# Antibody mutations at an acyltransferase interface

The target is an acyltransferase from Enterobacterales, or possibly one domain of it: EFLPNTRISNSAVVFARERLDVEDHVFIGHFSVLDATYGLRIGEGCQIGFFTGVFTHSSHAAIRLYGREYVNVPHKQAYFTAPVEIGRYCFIGAHATLLPGTRLGKGSVVSAYSLVQG

The starting antibody Fv, numbered sequentially along each chain: VH: QVQLVQSGAEVKKPGASVKVSCKASGYTFTDHRMNWVRQAPGQGLEWMGWILARFDSTNYAQKVQGRVTMTADTSTSTAYMDLRSLRSDDTAVYYCARASRGPFSHHLGGLDVWGQGTTVTVSS VL: DIVMTQTPLSLSVTPGQPASISCKSSQSLLRDNGKSSLYWYLQKPGQPPQLLIYEASNRASGVPDRFSGSGSGTDFTLKISRVEAEDVGIYYCMQNKYKKATFGQGTKVEIK

Predicted structure:
């Protein structure tokens, strides 16, 4: 289903696959989560390590803001949705987390265990 | 209303280059792939490639790889197809055509809107 | 590259009679969502092509219901239940499963 030289591990989890736009020569390691709910683009030649998270929505700040009331607030402040765009030939280290709205220029290197936002 | 309007006819000599323009209106230009398709006289349709301006991403047919460059000017919503080292068998009508699917789409979709075509004649 | 083969290449039809065009691909066009990356276009004389059928079987907006597409995988058919004068032109199938498109050779439909 993906392009011929793209390999995505069988243990990777993909949400909203119809909104995942991935090019050829991409490798995605084991146990990674690709959340394409609000759009995910991965350029040619990217290598994404094991145990990475790529998220297009996050409630981490909203939980801190609303606490117990989180489920009762219909229009949450600090609930982030935005696409993630990963330029060609990027390297994403193991255990890295890319938050909604992340845009990596071509050739970017994200260290293992990094949290990236913006 | 979605519309694609192409530049006018061109007459070129072998070895020259041609650059055909395609101005888009009525939709978010950068969010849809723009395809280029040509048709030699009396022949069928031949896909040449596409550009997705949002990501500066291109994909070219093998037959024209190395001779074609597809670009876009987002400020004017205009796509360009530049074909170099022209030969007589490049004589054709060149069409731009929009892919129906928007950005972040796993599959490309059909070519739902077409330009009027640009005749390029390559002769000695 | 995926080769698309149309048959017949030319078809002459009495008005009001059905027409059927076959398109075969050298590889399966079936996606993992059960849909096929197969499209049909009509190019009327002197006009650019226009989309008729998307994903093998769905009519594009404004396309009369006398046009129908069927098939999956490698074998596809476009049918016109009753050919009208306005249906004259060249019909093309196209695939773009792996983000590169290829067209069939075209089928010229004429009224006899």
């Amino acid at each position: 289903e993906f392009l011929p030289n793209t390999r995505i591990s069988n243990s990777a989890v993909v949400f909203a696959r119809e909104r995942l736009d991935v090019e050829d020569h991409v490798f995605i390691g084991h146990f990674s989560v690709l959340d394409a709910t609000y759009g995910l683009r991965i350029g040619e030649g990217c290598q994404i390590g094991f145990f990475t998270g790529v998220f297009t929505h996050s409630s981490h700040a909203a939980i801190r803001l609303y606490g117990r009331e989180y489920v009762n607030v219909p229009h949450k402040q600090a609930y982030f949705t935005a696409p993630v765009e990963i330029g060609r030939y990027c390297f994403i280290g193991a255990h890295a987390t890319l938050l909604p709205g992340t845009r990596l220029g071509k050739g970017s290197v994200v260290s293992a265990y990094s949290l990236v936002q913006g | 209303q979605v519309q694609l309007v192409q530049s006018g006819a061109e007459v070129k000599k072998p070895g020259a280059s041609v650059k055909v323009s395609c101005k888009a209106s009525g939709y978010t230009f950068t969010d849809h792939r723009m395809n280029w398709v040509r048709q030699a006289p009396g022949q069928g349709l031949e896909w040449m490639g596409w550009i997705l301006a949002r990501f500066d991403s291109t994909n070219y047919a093998q037959k024209v790889q190395g001779r074609v460059t597809m670009t876009a000017d987002t400020s004017t919503s205009t796509a360009y197809m530049d074909l170099r080292s022209l030969r007589s068998d490049d004589t054709a009508v060149y069409y731009c055509a929009r892919a129906s699917r928007g950005p972040f789409s796993h599959h490309l979709g059909g070519l739902d809107v077409w330009g009027q075509g640009t005749t390029v004649t390559v002769s000695s | 590259d995926i080769v698309m083969t149309q048959t017949p290449l030319s078809l002459s039809v009495t008005p009001g009679q059905p027409a059927s065009i076959s398109c075969k691909s050298s590889q399966s066009l079936l996606r993992d969502n059960g849909k096929s990356s197969l499209y049909w276009y009509l190019q009327k004389p002197g006009q650019p092509p226009q989309l008729l059928i998307y994903e093998a079987s769905n009519r594009a907006s404004g396309v009369p219901d006398r046009f129908s597409g069927s098939g999956s995988g490698t074998d596809f058919t476009l049918k016109i239940s009753r050919v009208e004068a306005e249906d004259v032109g060249i019909y093309y199938c196209m695939q773009n499963k792996y983000k590169k498109a290829t067209f069939g050779q075209g089928t010229k439909v004429e009224i006899k």

Every structure and outcome here is a computed prediction, with no lab measurement behind it.

## Heavy CDR-H2 and CDR-H3

Heavy R54->L replaces a CDR-H2 arginine that forms a salt bridge with target E85. Next to the starting design, this variant is predicted to bind far worse. The model cannot place it on the target with confidence. Leucine offers a carboxylate neither charge nor hydrogen bonds, which probably explains the loss. The starting design remains the current lead.

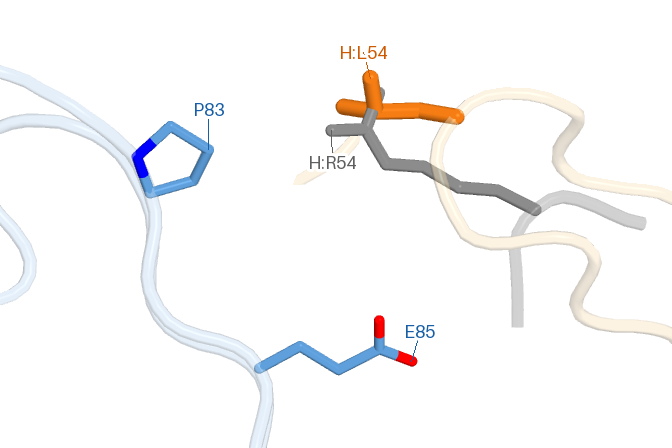
Heavy R54->L near target P83 and E85, with the old side chain in gray, the new one in orange and target residues in blue. Only one of the repeated predictions is pictured each time, with dashes for its possible hydrogen bonds; the description keeps to bonds found in a majority of the models.

Heavy F55->M + heavy S105->N changes a CDR-H2 ring lying against target R41 and E85, and a CDR-H3 serine that only grazes target E18, L20 and D21. The variant loses predicted affinity and is set aside. Both new residues keep the same neighbors. Heavy L52 now rests against target R41, while heavy R54 packs against target E85 and comes near the like-charged target R103. A flexible methionine may cover this surface less well than a flat ring, but either mutation could be responsible.

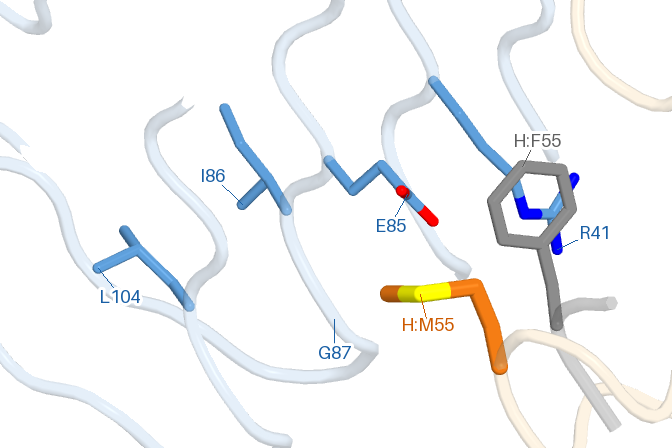
Heavy F55->M with target R41, E85 and nearby residues.

Heavy S105->L changes that lightly engaged serine alone. It probably impairs binding severely, and no reliable complex emerges. The serine's sparse contacts do not explain so large an effect.

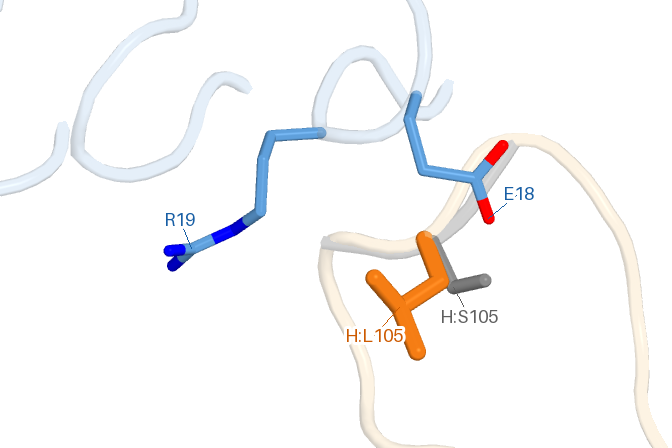
Heavy S105->L beside target E18 and R19.

Heavy F55->Y adds a hydroxyl to the ring that lies on target R41 and E85. The model says this strengthens the interface. The tyrosine keeps both packing contacts and adds a hydrogen bond to target E85, while its backbone bonds to target R88. Elsewhere, the backbone of heavy F104 gains a hydrogen bond to target R19, and light D32 comes near the like-charged target E18. Tyrosine likely suits this charged surface because it combines a flat face with a donor for the carboxylate. This variant becomes the current lead.

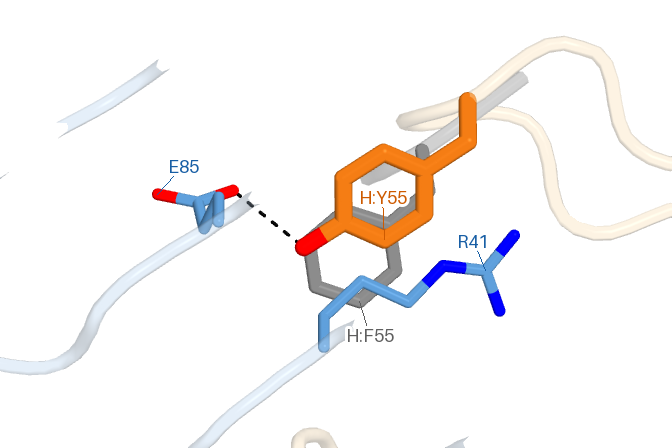
Heavy F55->Y with target R41 and E85.

## Around target R41 and E85

Heavy F104->L alters a CDR-H3 residue that nestles against target R19, G39, L40, R41, P83 and E85 and bonds to R19 through its backbone. The predicted verdict is a large loss. The model finds no dependable binding arrangement. Leucine is still hydrophobic, so the site seems to need the breadth or flatness of a ring as well.

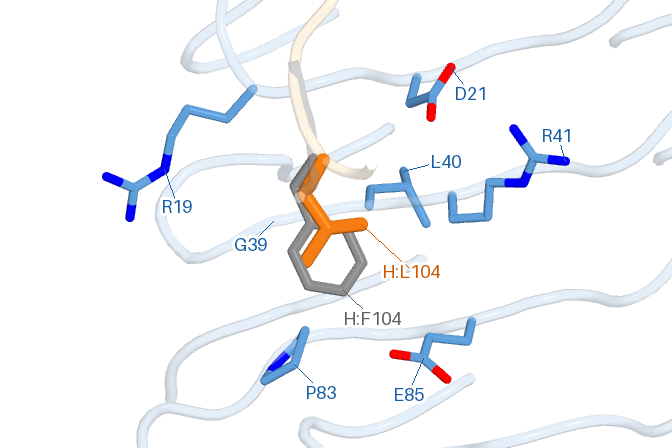
Heavy F104->L among target R19, G39, L40, R41, P83 and E85.

Heavy F104->S puts a small polar side chain at the same spot. Next to the current lead, this variant is expected to bind far worse. Its position on the target is uncertain, and serine presumably leaves most of the surface under the ring uncovered.

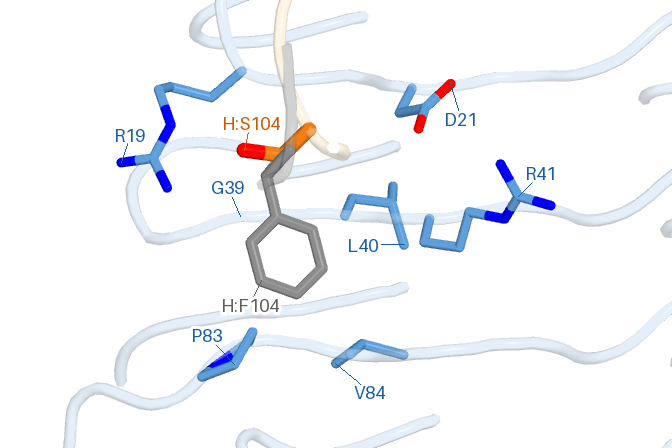
Heavy F104->S laid onto the earlier design's pose, with target R19, G39, L40, R41 and P83.

Heavy Y55->L + heavy D56->Y replaces the tyrosine on target R41 and E85, along with a neighbor whose backbone also bonds to target R88. The variant loses much of its predicted affinity. No trustworthy structure of the complex results. Giving up the ring and hydroxyl at heavy 55 is a plausible cause, though the added bulk at heavy 56 could matter too.

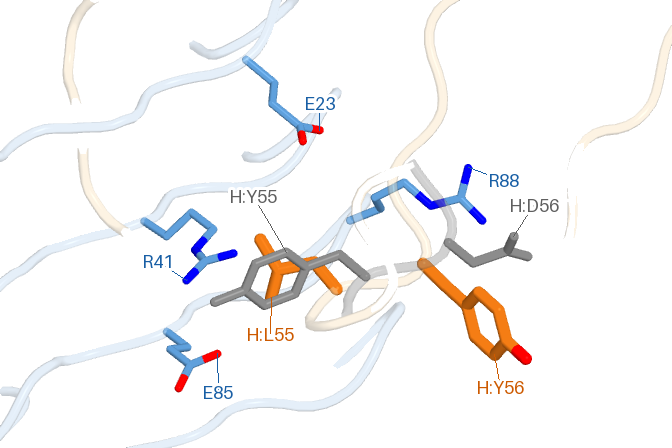
Heavy Y55->L + heavy D56->Y near target E23, R41, E85 and R88.

Heavy F104->D + light K97->H changes the CDR-H3 ring together with a CDR-L3 lysine resting against target E1. The pair probably impairs binding greatly, and the model settles on no convincing placement. Aspartate would remove the ring's packing and bring negative charge near target E85. That fits the earlier results at heavy 104, but the two mutations' effects cannot be separated.

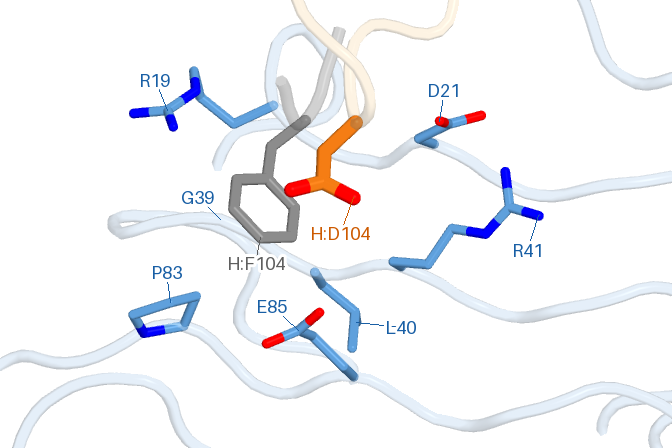
Heavy F104->D laid onto the earlier design's pose, with target R19, D21, G39, L40, R41, P83 and E85.

Heavy F104->Y adds a hydroxyl to the ring on the patch around target L40 and P83. The model says this weakens the interface. The tyrosine keeps most of the packing and gains a hydrogen bond to target E85, but its contacts with target R19 disappear. Heavy H106 also loses a hydrogen bond to the backbone of target E1. Accommodating the hydroxyl may shift the loop, costing more than the new bond returns. The current lead still carries only heavy F55->Y.

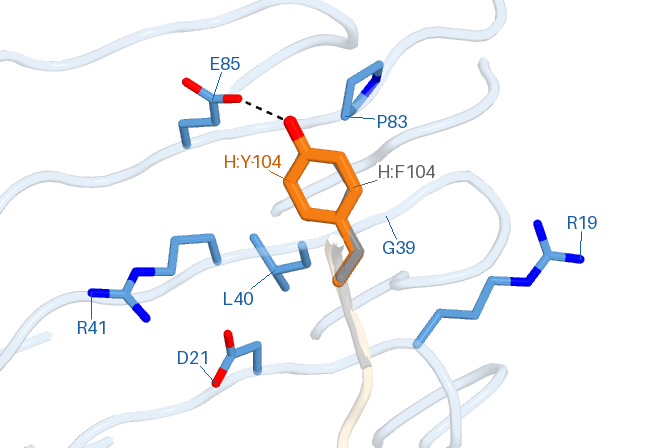
Heavy F104->Y among target R19, G39, L40, R41, P83 and E85.

## The target's N-terminal stretch

Heavy H106->S + light K99->R alters both CDR3 loops. The histidine packs against target F2, R17 and E18, bonds to the backbones of target E1 and L20, and shares a backbone-to-backbone hydrogen bond with target E18. The lysine touches target L3, forms a salt bridge with D21 and bonds to the backbone of V22. The computed verdict is a gain.

The serine keeps only the packing and backbone bond with target E18. The arginine stays on target L3 and bridges to both D21 and E23, although it loses the V22 bond and sits near the positive R41. Light K97 gains a salt bridge with target E1, and light D32 is no longer close to target E18. Arginine's broad charged tip may suit the two carboxylates, and serine may ease crowding, but neither mutation is tested alone. Both are carried into the current lead.

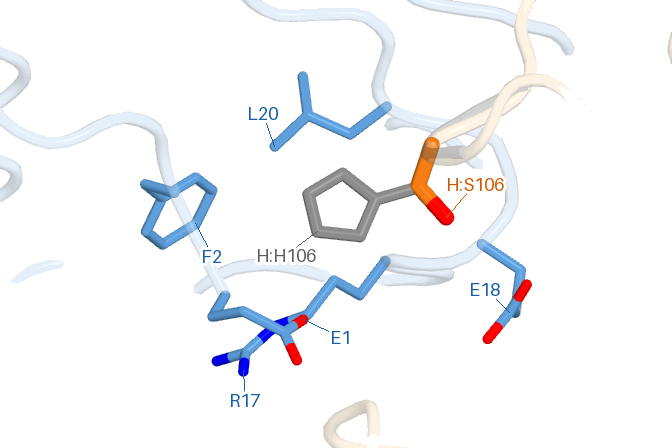
Heavy H106->S with target E1, F2, R17, E18 and L20.

## Charged contacts across the interface

Heavy R54->Q replaces the arginine that pairs with target E85 and now lies near target R103. Next to the current lead, the variant is predicted to bind worse. Glutamine only brushes those two residues, and two other contacts vanish: heavy F104 with target R19, and the salt bridge from light K97 to target E1. Pairing with E85 appears to be worth more than any relief from repulsion by R103. Glutamine's polarity may be why this loss is milder than leucine's, though the two are tested in different leads.

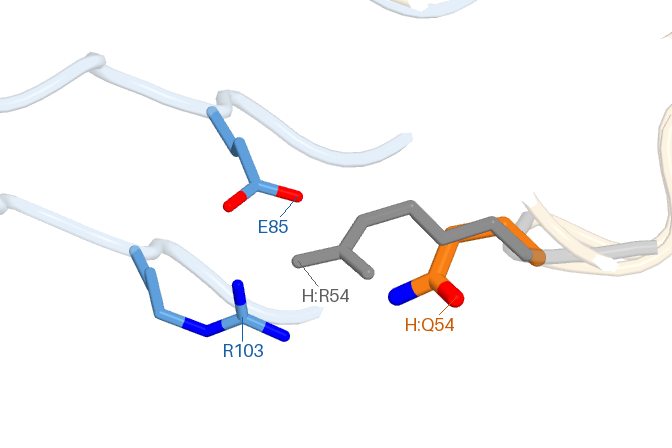
Heavy R54->Q with target E85 and R103.

Heavy F104->R replaces the ring that packs on target G39, L40, R41, P83 and E85. The variant suffers a steep fall in predicted affinity. The model cannot dock it reliably. A flexible, charged chain is probably a poor substitute for the ring, especially beside target R19 and R41.

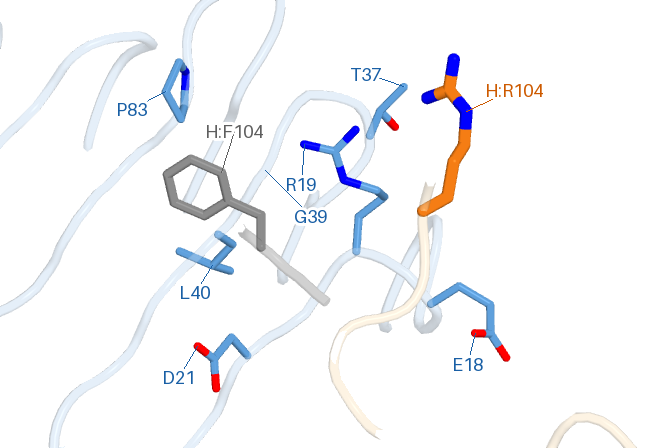
Heavy F104->R laid onto the earlier design's pose, with target E18, R19, D21, G39, L40 and P83.

Heavy S105->R lengthens the serine that skims target E18, L20 and D21. It probably makes little difference to binding, and it is not adopted. The arginine lies near the like-charged target R19 and forms no salt bridge. Since this long side chain is tolerated, size alone is unlikely to explain the earlier result with leucine.

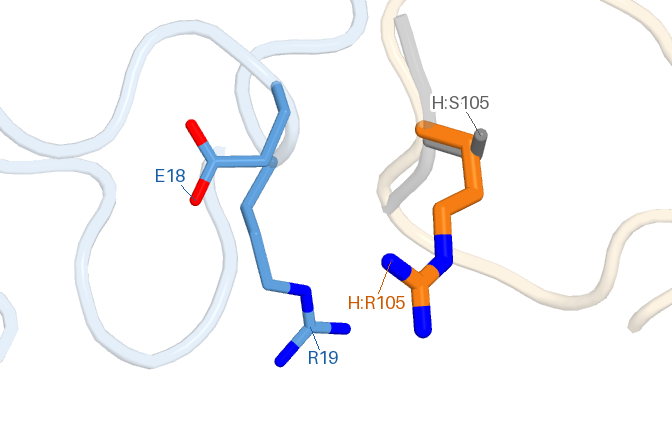
Heavy S105->R beside target E18 and R19.

Light D32->K reverses a CDR-L1 charge that pairs with target R17 while pressing against the like-charged target E1. The model says the interface stays about as strong. The lysine packs against both residues and bonds to E1 through its backbone, but the R17 salt bridge is gone, as is the one between light K97 and target E1. With opposite target charges so close, gains and losses may cancel. The current lead keeps its aspartate.

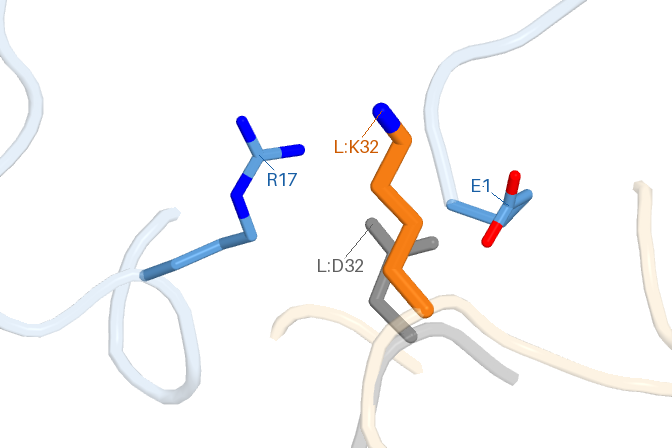
Light D32->K with target E1 and R17.

## What this target wants from a binder

The best design carries heavy F55->Y + heavy H106->S + light K99->R. It has a confidently modelled interface and is predicted to bind far better than the starting design.

Its sequences are: VH: QVQLVQSGAEVKKPGASVKVSCKASGYTFTDHRMNWVRQAPGQGLEWMGWILARYDSTNYAQKVQGRVTMTADTSTSTAYMDLRSLRSDDTAVYYCARASRGPFSSHLGGLDVWGQGTTVTVSS VL: DIVMTQTPLSLSVTPGQPASISCKSSQSLLRDNGKSSLYWYLQKPGQPPQLLIYEASNRASGVPDRFSGSGSGTDFTLKISRVEAEDVGIYYCMQNKYRKATFGQGTKVEIK

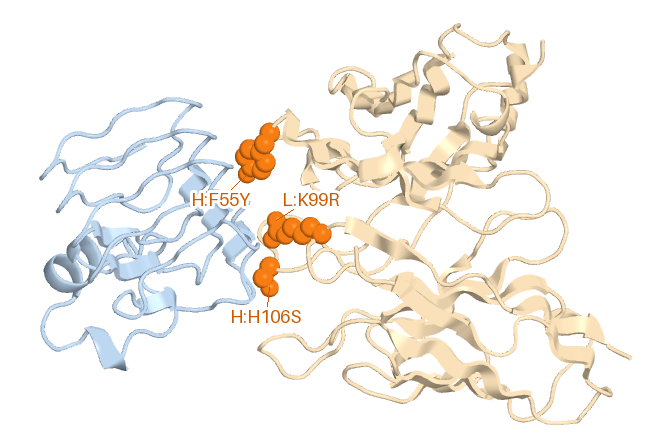
The whole final complex, with the target in pale blue, the binder in pale orange and side chains that differ from the start as orange spheres.

The predictions favor three heavy-chain residues gathered around target E85. Phenylalanine at heavy 104 covers the patch formed by target G39, L40, R41 and P83. Tyrosine at heavy 55 lies on target R41 and hydrogen bonds to E85, and arginine at heavy 54 supplies the salt bridge.

They also favor positive charge facing target D21 and E23, provided by the untested heavy R33 and by light R99. The evidence for light R99 and the small heavy S106 applies only to the pair. Heavy 105 accepts serine or arginine, and light 32 accepts either aspartate or lysine.

The predictions argue against neutralizing heavy 54, placing leucine at heavy 105, or making any of the tested replacements at heavy 104, even tyrosine. Both variants that remove the ring at heavy 55 also fare worse, although each carries a second mutation.